Researcher: The starting design is a 77-residue minibinder against a DUF3263 domain-containing protein from Acidipropionibacterium.

The target sequence is: MMTDASQQHPDDDLASSDAALLEMEEDWQLGRITGDKEALIRDRLGISSPRYHQRLNELLDDPAAAAHSPALIGRLRRVRDQRRAARSADRLE

The binder starts as: SVREFIEELKEVVEELEAQGVTKESYAESGNTDEFLDYVAEKFKSFSPEERQEVIEFFKKLPGVAQVLLDVFLKEEQ

A model of the two together, with the target as the first chain:
């Protein structure tokens, strides 16, 4: 039976590196940090920008990420849905 | 630089393929918007000569890389 009581908070399932990534993205979108984003990603997270954006994309459907950063994830999902609707409206469906 | 962009994208593609992602599943998954949006924006920042270099490189790659090629070709329209 599923009797594991070790999980008390959904955001406890989120890796520290993923939490830092989400927090950096939110600070960036709120204008709390500015400048060379690629350099900031490398300096603060130790990864390349392509990996950052792919990881962010993977986190959009991760329940722990949504629990950690609900406003950010909700906003990014809406942008994704709008871009998909625009692509479907292009003549090359 | 454009070469760093190409190499970093190849690394992402290789990891996706190692996870079992295919061209078809990636194109359909909808998990691509933040990554593909970044890819499109970065691609647009390059000169016309650099953009062509990216396109020619990705034309030679099979699999998931073809999803990225489709992004690049749409931006050149």
């Amino acid at each position: 039976m599923m009797t594991d009581a070790s999980q008390q908070h959904p955001d406890d399932d989120l890796a520290s590196s993923d939490a830092a990534l989400l927090e950096m993205e939110e600070d960036w979108q709120l204008g709390r940090i500015t400048g060379d984003k690629e350099a900031l990603i490398r300096d603060r997270l130790g990864i390349s920008s392509p990996r950052y954006h792919q990881r962010l994309n993977e986190l959009l459907d991760d329940p722990a990420a949504a629990a950690h950063s609900p406003a950010l994830i909700g906003r990014l999902r809406r942008v994704r849905d709008q871009r998909r609707a625009a692509r479907s409206a292009d003549r090359l469906e | 630089s454009v070469r760093e962009f190409i190499e970093e994208l190849k690394e992402v593609v290789e990891e996706l393929e190692a996870q079992g992602v295919t061209k078809e599943s990636y194109a359909e998954s909808g998990n691509t918007d933040e990554f593909l949006d970044y890819v499109a924006e970065k691609f647009k920042s390059f000169s016309p000569e650099e953009r062509q270099e990216v396109i020619e490189f990705f034309k030679k790659l099979p699999g998931v890389a073809q999803v990225l090629l489709d992004v690049f070709l749409k931006e050149e329209q």

How does it sit?

Modeller: Every structure and every verdict on binding here is computed rather than measured. The binder lies against a mostly helical surface. From its first helix, E8, L9 and V12 gather around target P50, while E15 forms a salt bridge with target R51. From its third, F35 and Y38 cover target P50 and H53, and E34 meets target L56 and N57. Binder D33 and D37 pair with target arginines, and binder K42 with target E38.

Researcher: Each round is compared with the best design so far, the reference. What does the replacement E8Y do in the binder's first helix?

Modeller: It ranks far worse. The glutamate rests against target S48 and P50, whereas the tyrosine variant cannot be placed reliably. A bulky ring may fit poorly there, or the negative charge may be missed.

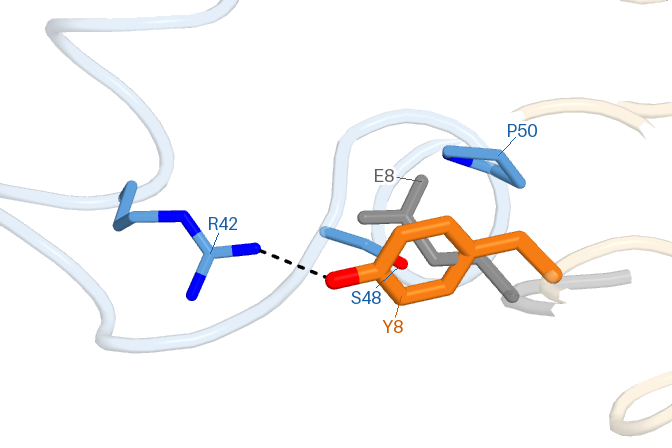
E8Y is shown near target R42, S48 and P50, with the old side chain gray, the new one orange and target residues blue. These views use one predicted model apiece and draw its polar contacts as dashes; the discussion ignores those that don't recur across predictions.

Researcher: What about K23L in the second helix, with E34A, F35Y and K42V in the third?

Modeller: That also ranks far worse, with no dependable pose. Alanine offers less surface to target L56 and N57, tyrosine adds a hydroxyl to an interface ring, and valine cannot form a salt bridge with target E38. Any of these could contribute.

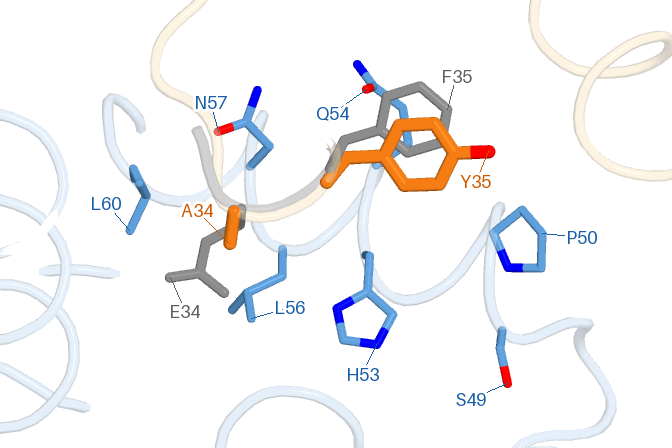
F35Y and E34A are overlaid on the earlier pose, near target P50, H53, Q54, L56 and N57.

Researcher: And E8I, E15N, L36A and Q77N together?

Modeller: Far worse again, and the binder's placement is uncertain. Binder L36 and Q77 have no stable target contacts in the reference. The other replacements remove two acids from the first helix, including the partner of target R51. That is a plausible cost, though shortening L36 could also disturb the binder's fold.

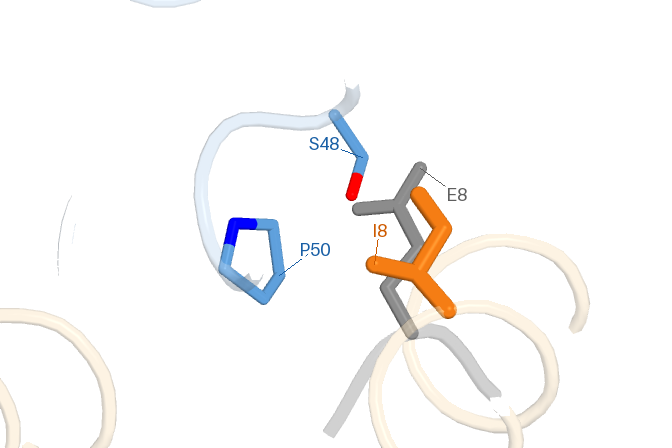
E8I is shown beside target S48 and P50.

Researcher: How do V12I, A18E, K23Y and E34Y fare, spread over the first three helices?

Modeller: They rank worse. Binder I12 keeps the valine's contacts, and positions 18 and 23 stay off the target. Y34 reaches target L60, L76 and V79 and hydrogen-bonds to the L76 backbone. Meanwhile binder L9 loses target P50, and binder L16 and Y26 lose target Q54. Those losses may outweigh the gains, but no single replacement can be blamed.

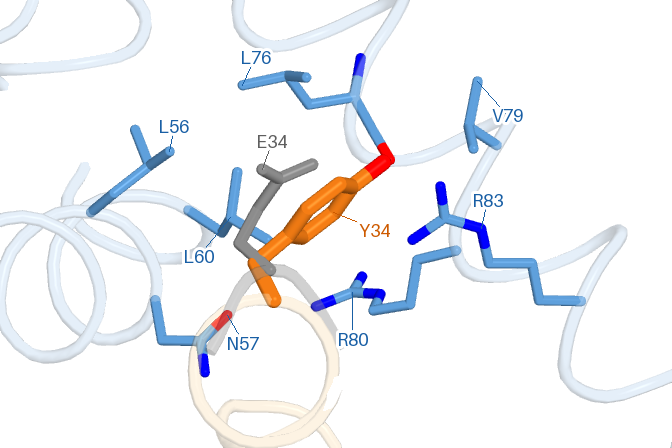
E34Y is shown among target L56, N57, L60, L76 and V79.

Researcher: What happens with Q19A, in the first helix?

Modeller: The ranking is about level, so the reference stays. The glutamine only grazes target E58, and alanine gives up that apparently dispensable contact.

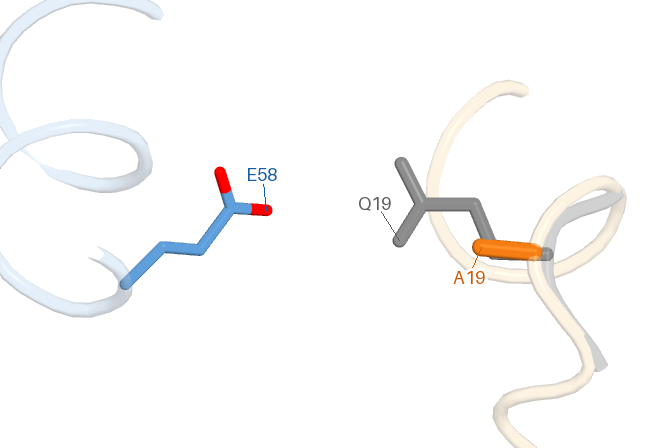
Q19A is shown near target E58.

Researcher: And E8T on its own?

Modeller: It ranks worse. Threonine still touches target P50 but no longer reaches S48. Taken with the tyrosine result, this suggests that glutamate's flexible reach, its charge, or both suit the site.

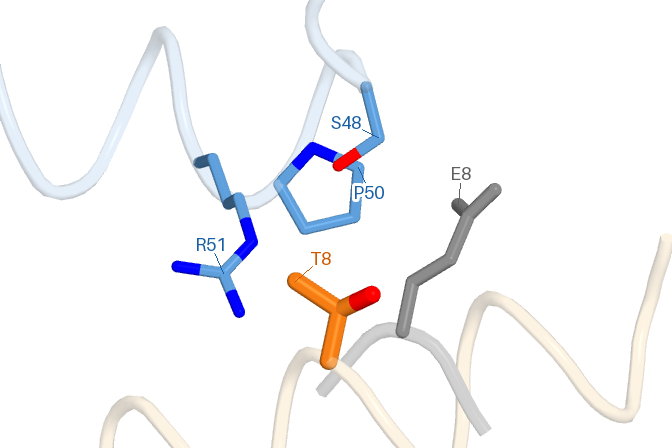
E8T is shown with target S48, P50 and R51.

Researcher: Suppose the third helix takes E34D, F35M, Y38F and K42M.

Modeller: The design ranks worse. Binder M35 and F38 keep their predecessors' partners. The shorter D34 hydrogen-bonds to target H53 but leaves L56 and N57, and M42 merely brushes target E38, without a salt bridge. Either loss might matter, although this round cannot separate the replacements.

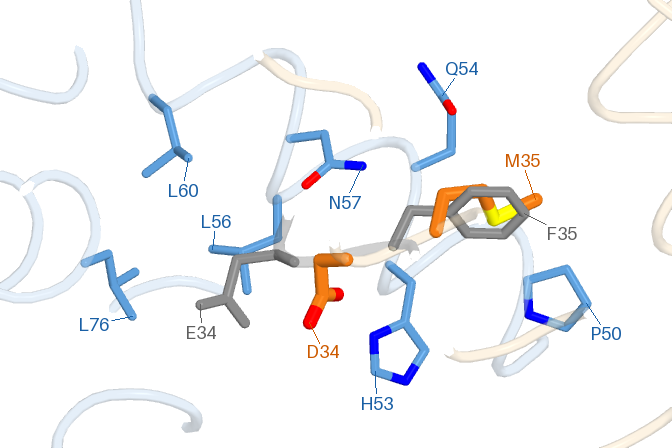
E34D and F35M are shown with target P50, H53, Q54, L56 and N57.

Researcher: What does E34I do alone?

Modeller: It ranks better and becomes the reference. Isoleucine keeps the backbone hydrogen bond to target N57 and the contact with L56, and adds contacts with H53 and L60. It also removes a negative charge that sat close to target E25. The likely explanation is that a nonpolar side chain suits these leucines while relieving repulsion.

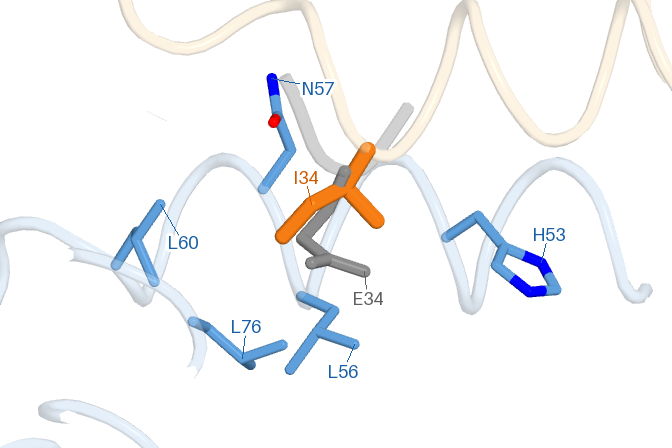
E34I is shown among target H53, L56, N57, L60 and L76.

Researcher: With I34 carried forward, what about Q52K in the fourth helix?

Modeller: It makes no real difference and is not kept. Neither side chain holds a contact with the target.

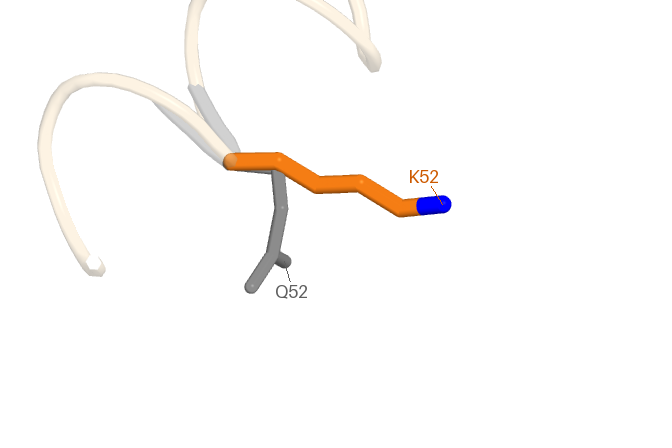
Q52K is shown with the old binder overlaid on the new pose and no target residue close enough to draw.

Researcher: And F35N, in the third helix?

Modeller: That ranks far worse. The phenylalanine lies against target P50, H53 and Q54, and with a small polar asparagine there, no trustworthy pose emerges. Since nothing else changes, the broad nonpolar side chain looks important for seating the binder.

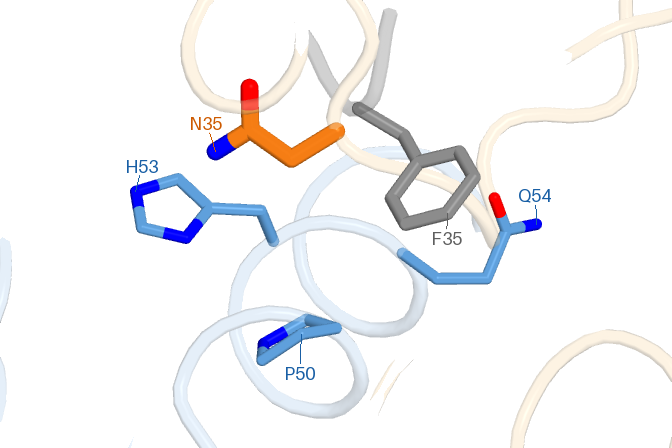
F35N is overlaid on the earlier pose beside target P50, H53 and Q54.

Researcher: How does I34L compare?

Modeller: Worse, so isoleucine stays. Leucine retains target L56, N57 and L60 but exchanges H53 for L76. The two side chains are the same size and branch at different carbons, so shape appears to matter as well as nonpolar character.

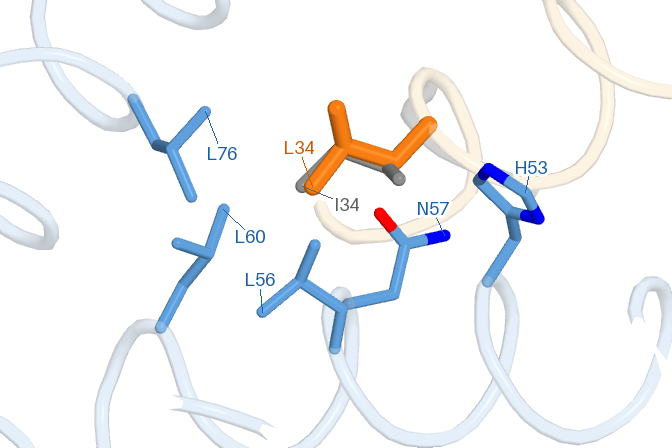
I34L is shown with target H53, L56, N57, L60 and L76.

Researcher: What about N31H, in the loop before the third helix?

Modeller: It ranks about the same and is left behind. The asparagine hydrogen-bonds to target N57, D61 and R80, while histidine leans on target R87. New contacts from binder T32 and D33 may compensate, suggesting that this loop has more than one workable arrangement.

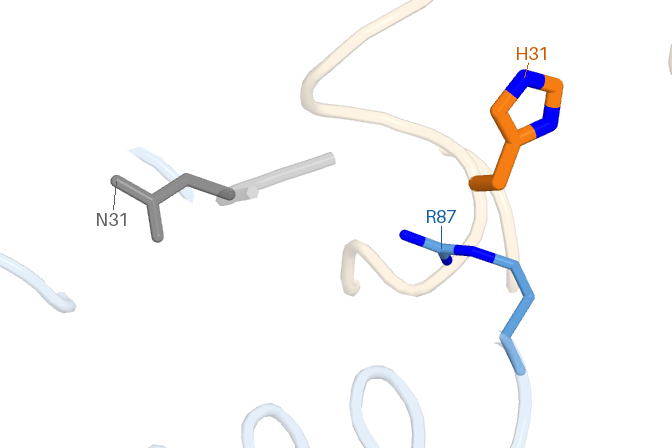
N31H is shown near target R87, with the old binder overlaid on the new pose.

Researcher: Take F5W in the first helix, G30I and F46L in loops, and D70E in the fifth helix. What results?

Modeller: A better ranking, and all four enter the reference. Binder W5 reaches target P50, where phenylalanine made no lasting contact. I30 gives up the glycine's faint touch on target R80 and R84, and positions 46 and 70 remain off the interface. Aromatic rings often sit well against proline, so the larger tryptophan is a plausible contributor, but the gain belongs to the group.

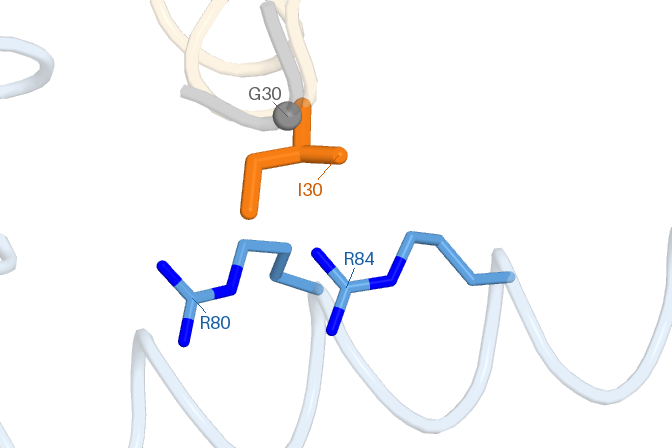
G30I is shown near target R80 and R84.

Researcher: From there, what do W5F, V21E, I30D and K42V do?

Modeller: They rank worse, leaving the reference unchanged. Binder position 5 loses target P50, and V42 loses the salt bridge to target E38. In the loops, D30 touches target R84 and E21 finds no target partner. This fits a useful role for binder W5 and K42 without isolating either.

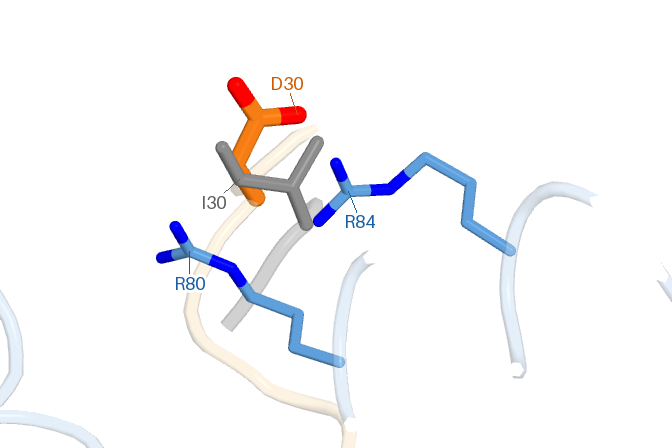
I30D is shown near target R80 and R84.

Researcher: And E50D, in the binder's fourth helix?

Modeller: The ranking hardly moves, and the replacement is not adopted. The charge is preserved, and neither acid engages the target.

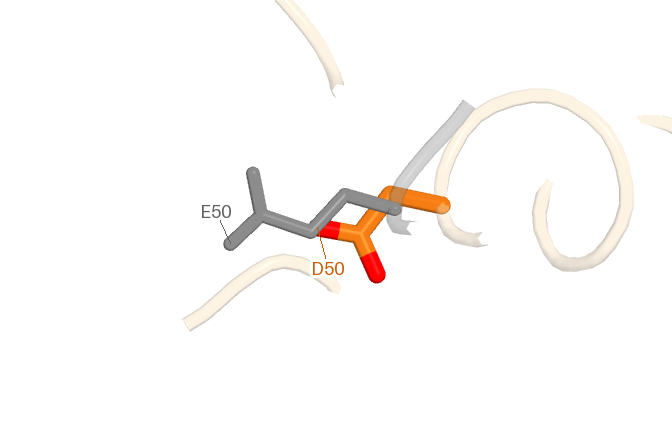
E50D is shown with no target residue close enough to draw.

Researcher: What about E76M, in the binder's fifth helix?

Modeller: It ranks better and is carried forward. Neither residue makes a stable target contact, and elsewhere binder L16 loses its contact with target Q54. The contacts do not explain this gain.

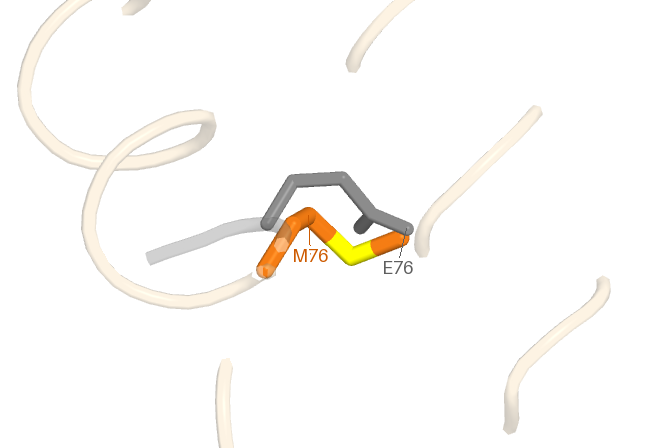
E76M is shown with no target residue within drawing range.

Researcher: Which design is best overall?

Modeller: The one carrying F5W, G30I, E34I, F46L, D70E and E76M. It ranks far better than the start, and its interface is predicted with confidence.

Its sequence is: SVREWIEELKEVVEELEAQGVTKESYAESINTDIFLDYVAEKFKSLSPEERQEVIEFFKKLPGVAQVLLEVFLKEMQ

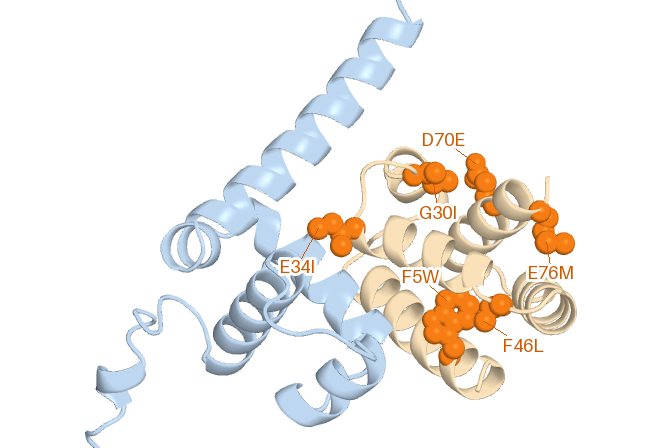
The whole final complex shows the target in pale blue, the binder in pale orange and side chains that differ from the start as orange spheres.

Researcher: So what does this target want from a binder?

Modeller: The predictions favor nonpolar cover over target P50 and its neighbors, supplied by binder W5, L9, V12, F35 and Y38. F35 has the most direct support, while W5 is supported only in combinations. Next to these, they favor isoleucine at binder position 34, touching target H53, L56 and L60 while its backbone hydrogen-bonds to N57.

Around that core, the favored design offers complementary charges. Binder E4 and E8 pair with target R42, binder E15 with target R51, binder D37 with target R83, and binder K42 with target E38. Binder positions 19, 31, 50 and 52 tolerate the replacements tried.

The predictions argue against tyrosine or threonine at binder position 8, asparagine at 35, and glutamate or leucine in place of I34. Every combination that removes binder K42 or E15 also ranks lower, so keeping those charges is the cautious choice for predicted binding.